An arginine stands at the edge of a largely hydrophobic site on the target, a DNA-binding transcriptional regulator of the ArsR family from Burkholderiales. The binder is a 90-residue helical minibinder. All structures and binding outcomes here are computed predictions, and none comes from an assay.

Target sequence: MQTDEDAKMLALSVIAHRSRLAIFRMLVAVGSRGMPAGEISARLGMVRSSLSFHLKDMLQANLVSARREGTFIFYSAVLDTVHGVIDFLTEHCLACPTGVFPPGEKAAISRVRMSGSAEGAVTNEVSR

Starting binder: SRRRRELQIAKGAALLAIIVARVASMHGVDLSGLLDDVLRAFERFEEFVNETGEDPEGDEESRRLFRAFQRAFVRFGRADKAFRERLAAQ

Structure prediction before any mutation:
Amino acid sequence: MQTDEDAKMLALSVIAHRSRLAIFRMLVAVGSRGMPAGEISARLGMVRSSLSFHLKDMLQANLVSARREGTFIFYSAVLDTVHGVIDFLTEHCLACPTGVFPPGEKAAISRVRMSGSAEGAVTNEVSR
Amino acid sequence: SRRRRELQIAKGAALLAIIVARVASMHGVDLSGLLDDVLRAFERFEEFVNETGEDPEGDEESRRLFRAFQRAFVRFGRADKAFRERLAAQ
């Protein structure tokens, strides 16, 4: 229960960041083939060290996956994670009349969860 | 506070809806009308919260605007789920 809710909230907080959103959208456009980090860095004009940190966070949130092909690692978007967050929000967070998660064994979220990562990431995004 | 939490959740949800509408478009499915409803409802809610802060006189309107966002997002989420289920069945 907490683990699944925590995973959904982590993914929400991680994707709601300008740089990580840009990475994710590009990987969505490329499809299942994915893209190596060097190419991601080049196309976005992002310093490799910054990209590394973002990819690590996105991997931990299951927003991207990595596979090795020869000497390269290819990163791909994990769309199931995004759909899972939307489903979670639709069923538990946004469908409640008060805007809080319903109490229950399958949807328990801290009512006062001040997730710094989710709040911080969301408040910094101005793009659609 | 409740309003700020709701705003943060709504903002994240709106961003995810943008991503998903793009994916649906890549498969020839047009969710743009439902997305527009989500984004307009979010913008009205965001503007109101930013203008009124935590003023208790704004509680009723804040809740009404958030509920309007919720309704728009649920319609979007249902359409997205239906799209995904059709895709999985093929």

That arginine is the target's Arg25. Binder helix 1 lies across the neighboring nonpolar surface, including target Ile15, Leu21, Phe24 and Val82, while helix 3 meets target His83, Ile86, Asp87, Thr90 and Leu94. Each design carries one mutation in the parent sequence, meaning the best binder up to that point.

## Design 1: R22Q

Binder Arg22, on helix 1, sits close to the like charge of target Arg25. According to the prediction, the R22Q variant binds the target better than the parent sequence.

Gln22 hydrogen-bonds to the backbone and side chain of target Arg25 and rests against both that residue and Val28. The pose shifts, adding contacts with target Leu21 and Cys93 while binder Leu16 and Val20 lose some packing. The gain probably comes from exchanging charge repulsion for a neutral amide that can hydrogen-bond. R22Q is carried forward.

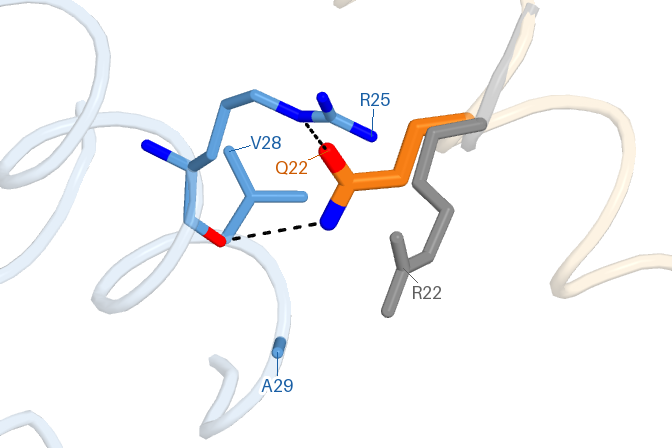
R22Q with the old binder laid onto the new pose, showing the old side chain in gray, the new one in orange, and target Arg25, Val28 and Ala29 in blue. Each close-up shows one of several predicted models, with close polar atoms joined by dashes; the text follows the consensus of the predictions, so the two can differ.

## Design 2: Q22G

Glycine now replaces binder Gln22, the partner of target Arg25 and Val28. Compared with the parent sequence, Q22G is predicted to reduce affinity.

Gly22 makes no lasting target contact, although some contacts with target Ile15 and His83 return elsewhere. Glycine avoids charge repulsion too, so the difference suggests that glutamine's hydrogen bonds and packing have value of their own. Glycine may also loosen the helix. Gln22 stays.

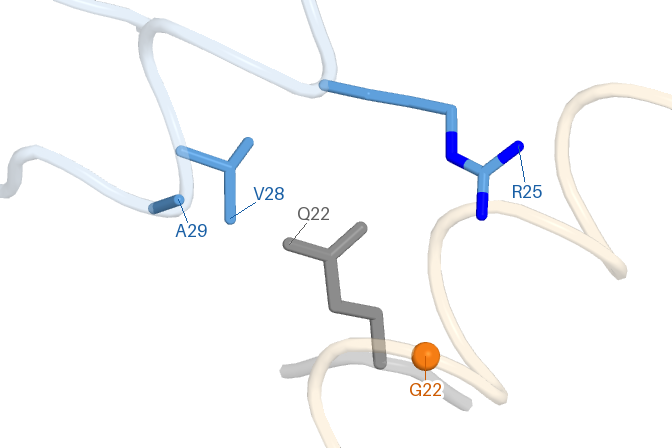
Q22G beside target Arg25, Val28 and Ala29.

## Design 3: I19L

Binder Ile19, on helix 1, nestles against target Ile15, Leu21 and Phe24. With I19L in place, the binder appears in the model to match the parent sequence.

In a shifted pose, Leu19 keeps target Leu21 and Phe24, leaves Ile15, and reaches Arg25 and Val82. This hydrophobic patch seems to accept either branching pattern. Ile19 is retained.

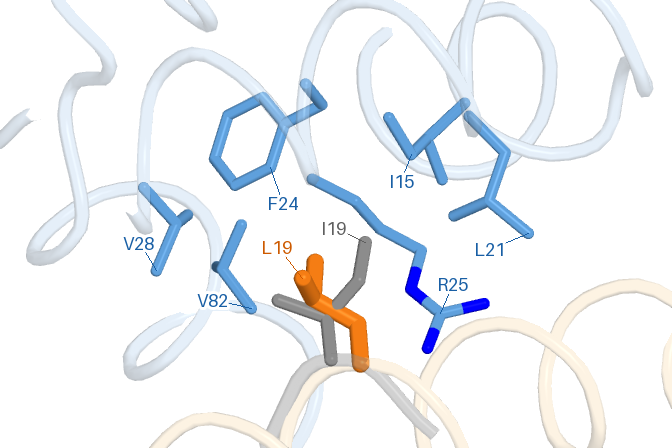
I19L among target Ile15, Leu21, Phe24, Arg25, Val28 and Val82.

## Design 4: P56D

Binder Pro56, early in helix 3, has no stable contact with the target. For P56D, predicted binding holds steady against the parent sequence.

The pose moves, but Asp56 finds no partner either, which may be why the added charge matters so little. Pro56 stays.

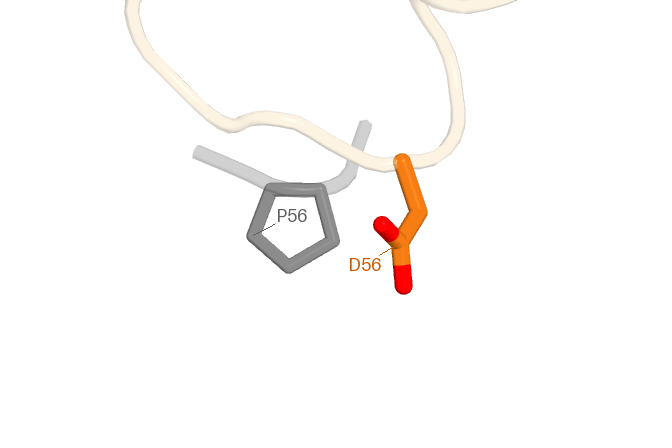
P56D, with no target residue near enough to draw.

## Design 5: V20G

Binder Val20, on helix 1, leans on target Ile86. The prediction has the V20G variant binding better than the parent sequence.

Gly20 only grazes Ile86, and binder Phe76 loses its contact with that residue. As the pose changes, however, binder Leu16 regains target Leu12 and Ile15, and binder Ile19 reaches target Val82. Removing bulk plausibly lets helix 1 settle more favorably, outweighing glycine's usual cost in a helix. V20G joins R22Q in the parent sequence.

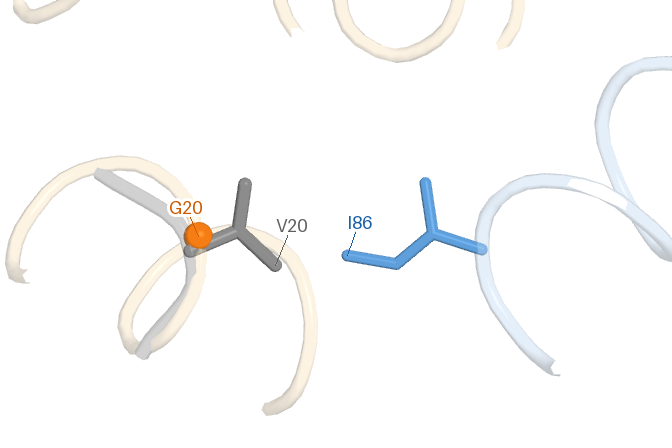
V20G beside target Ile86, with the old binder laid onto the new pose.

## Design 6: L15N

Binder Leu15, on helix 1, touches target Ala16 and Leu21. Relative to the parent sequence, L15N is predicted to enhance affinity.

Asn15 still meets Leu21 and adds a hydrogen bond to the backbone of target Ile15. The pose adjusts, bringing binder Lys11 against target Ala16 and taking binder Leu16 off target Leu12. The hydrogen bond is the likeliest source of the gain: even a hydrophobic residue offers polar backbone atoms to a well-placed amide. L15N is carried forward.

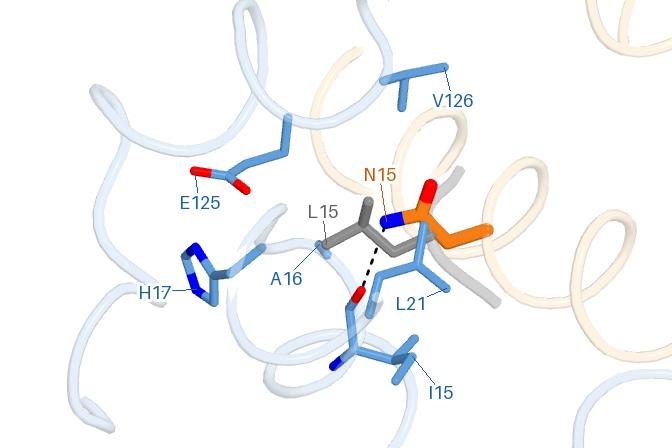
L15N near target Ile15, Ala16, His17 and Leu21.

## Design 7: G12W

Binder Gly12, on helix 1, lightly brushes target Leu12, Ile15 and Ala16. With G12W in place, the binder is predicted to underperform the parent sequence by a large margin.

Trp12 presses against target Leu12, Ser13 and Ala16, but the pose shifts. Binder Asn15 loses its hydrogen bond, binder Lys11 leaves target Ala16, and binder Leu16 leaves target Val82. The bulky ring probably wedges apart surfaces that need to lie close, costing more than its own contacts supply. Gly12 stays.

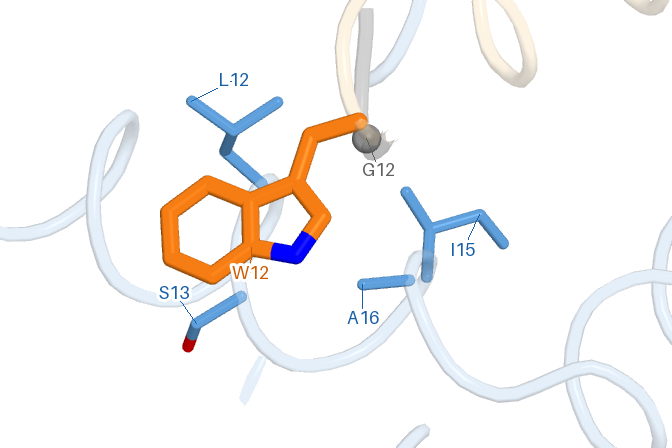
G12W against target Leu12, Ser13, Ile15 and Ala16.

## Design 8: Q8R

Binder Gln8, on helix 1, makes glancing contact with target Ala16 and Ala118. According to the prediction, the Q8R variant binds about as well as the parent sequence.

Arg8 merely skims Ala16 and forms no salt bridge, so its charge apparently has little to work with. Gln8 is kept.

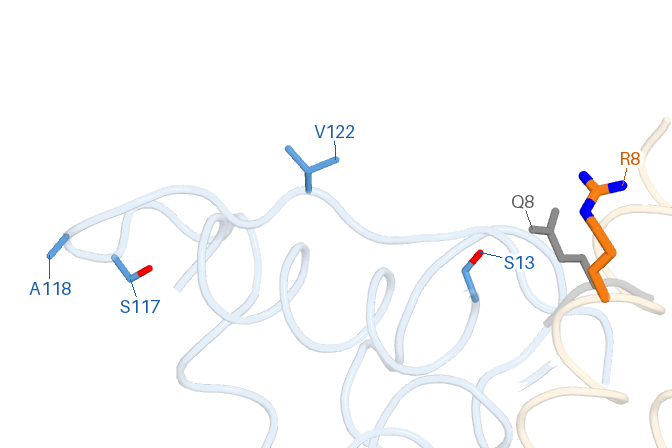
Q8R near target Ser13, Ser117, Ala118 and Val122.

## Design 9: L39Q

Binder Leu39, on helix 2, has no consistent target partner. Compared with the parent sequence, L39Q is expected to preserve affinity.

Gln39 has no partner either, suggesting that polarity here has little bearing on the interface. Leu39 remains.

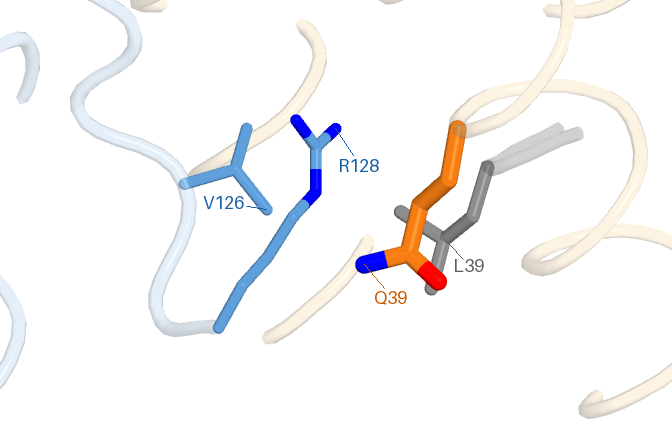
L39Q with target Val126 and Arg128.

## Design 10: Q70W

Binder Gln70, on helix 3, lies against target Cys93 and the loop residues Gly99 and Phe101. For Q70W, computed binding stays level with the parent sequence.

In an altered pose, Trp70 keeps Cys93 and gains target Leu89 but gives up the loop contacts. The gains and losses may simply cancel. Gln70 stays.

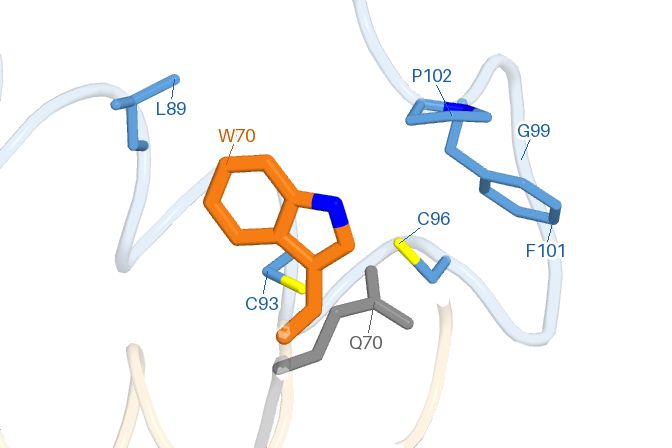
Q70W among target Leu89, Cys93, Cys96, Gly99, Phe101 and Pro102.

## Design 11: R2A

Binder Arg2, at the start of helix 1, makes no persistent target contact. The R2A variant is predicted to bind much as the parent sequence does.

Ala2 is similarly unengaged, so the long, charged side chain seems dispensable for the interface. The mutation is not carried forward.

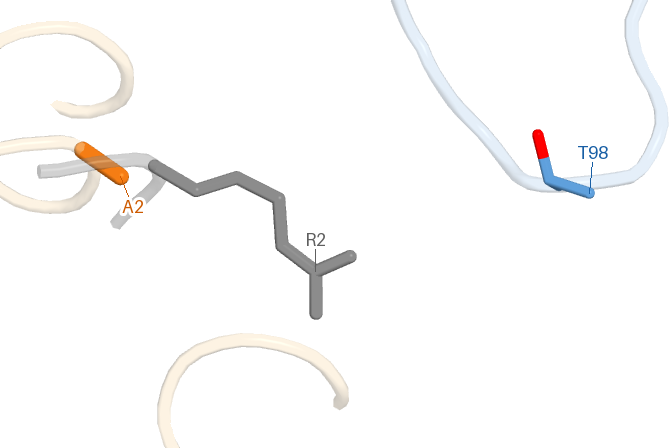
R2A with target Thr98.

## Design 12: E46H

Binder Glu46, on helix 2, lacks a steady contact with the target. Set against the parent sequence, E46H is predicted to leave affinity about the same.

The pose shifts without giving His46 a partner, consistent with helix 2 lying outside the main binding face. Glu46 is retained.

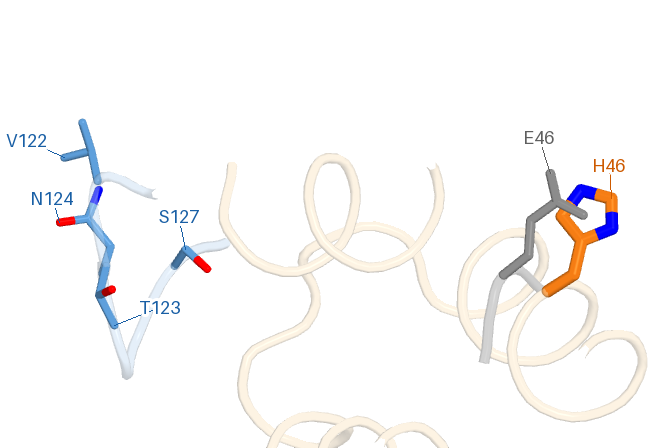
E46H with target Val122, Thr123, Asn124 and Ser127.

## Design 13: K11L

Binder Lys11, on helix 1, rests on target Ala16. With K11L in place, the modelled binder appears to match the parent sequence.

Leu11 holds the same contact through a change in pose. Alanine offers only a methyl group, which lysine's hydrocarbon stem may already cover adequately. Lys11 stays.

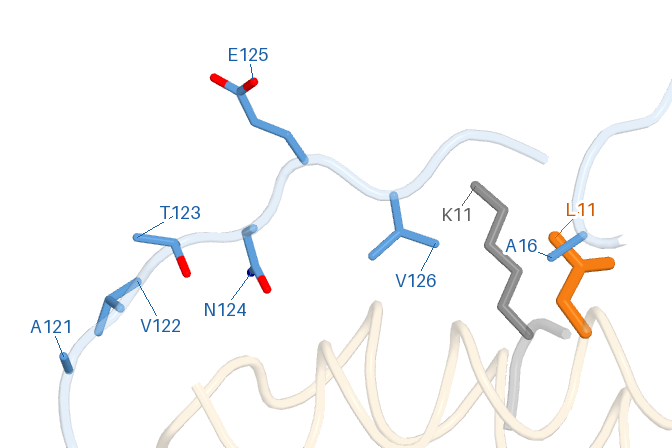
K11L near target Ala16 and the stretch from Ala121 to Val126.

## Design 14: K11Q

Binder Lys11, still against target Ala16, now becomes glutamine. For K11Q, predicted binding holds steady versus the parent sequence.

The pose moves, and Gln11 also touches Ala16. Charged, hydrophobic and neutral polar side chains thus fare alike, suggesting that this contact is indifferent to the end group. Lys11 is again kept.

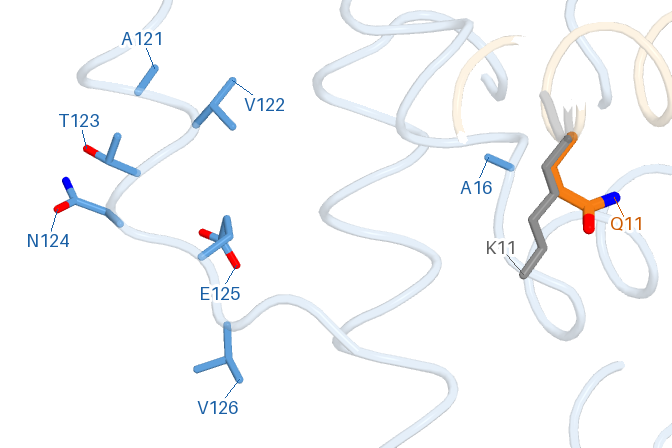
K11Q near target Ala16 and residues Ala121 through Val126.

## Design 15: R5M

Binder Arg5, on helix 1, just reaches target Ile109. According to the prediction, the R5M variant binds about as well as the parent sequence.

Met5 settles against target Glu105. A nonpolar side chain probably gains little from meeting a charged residue at the periphery. Arg5 remains.

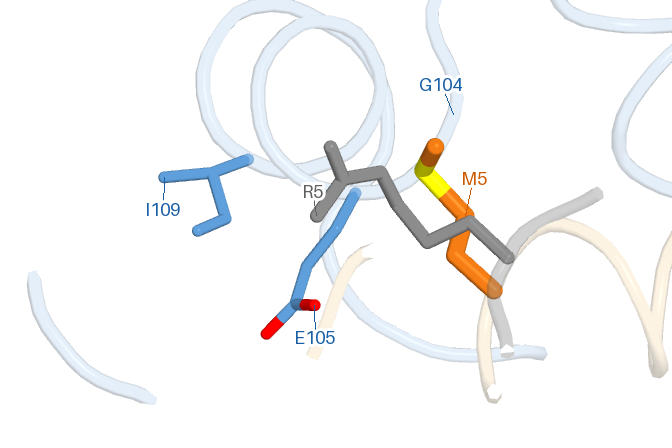
R5M beside target Gly104, Glu105 and Ile109.

## Design 16: R78K

Binder Arg78, on helix 3, has marginal contact with target Thr90 and Leu94. Compared with the parent sequence, R78K is predicted to preserve affinity.

Lys78 sits more fully against Leu94, but exchanging one long, positive side chain for another seems too modest a change to matter. Arg78 stays.

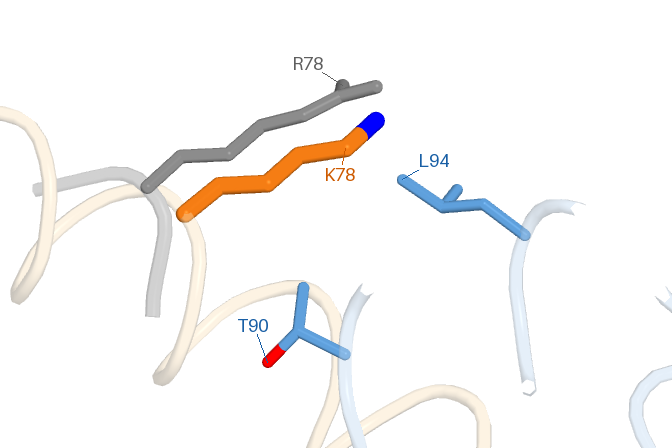
R78K beside target Thr90 and Leu94.

## The overall result

The best design is the sixth, which carries L15N+V20G+R22Q. It is predicted to bind far better than the starting binder, and its interface is modelled with confidence.

Final binder: SRRRRELQIAKGAANLAIIGAQVASMHGVDLSGLLDDVLRAFERFEEFVNETGEDPEGDEESRRLFRAFQRAFVRFGRADKAFRERLAAQ

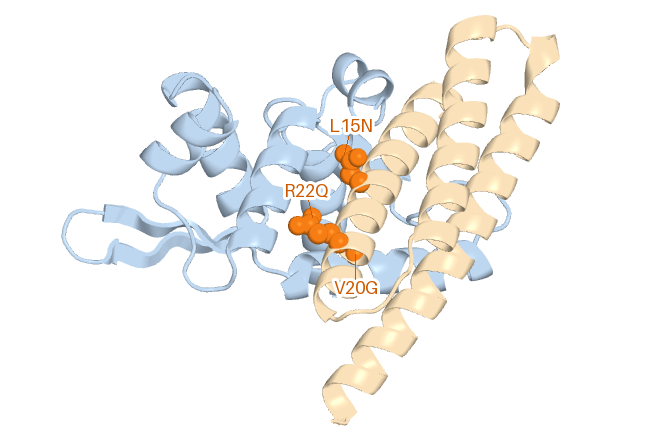
The whole final complex, with the target in pale blue, the binder in pale orange, and side chains that differ from the start as orange spheres.

## What this target wants from a binder

The predictions favor a hydrophobic face built from helices 1 and 3. On helix 1, binder Leu16 covers target Ile15, Val82, Val85 and Ile86, while binder Ile19 covers target Ile15, Leu21, Phe24 and Val82. Leucine serves about equally at position 19. Binder Val23 and Met26 extend this face to target Leu79 and Val28, respectively.

On helix 3, binder Phe73 meets target Ile86 and Leu89, and binder Val74 meets target Thr90 and Leu94. Binder Ile9, Ala13, Phe66, Phe69 and Gln70 gather around target Phe101, and binder Arg84 forms a salt bridge with target Asp87. Most of these positions are never varied here, so their importance is inferred from the modelled structure.

Around that core, the predictions favor neutral amides that reach the target's backbone: binder Asn15 for target Ile15, and binder Gln22 for target Arg25. They also favor glycine over valine at binder position 20 and, strongly, over tryptophan at position 12, probably because helix 1 needs room to seat. The substitutions tried at binder positions 2, 5, 8, 11, 39, 46, 56, 70 and 78 make little predicted difference. What the predictions advise against is a positive charge at position 22 facing target Arg25, removal of the side chain there, and bulk where helix 1 lies close to the target.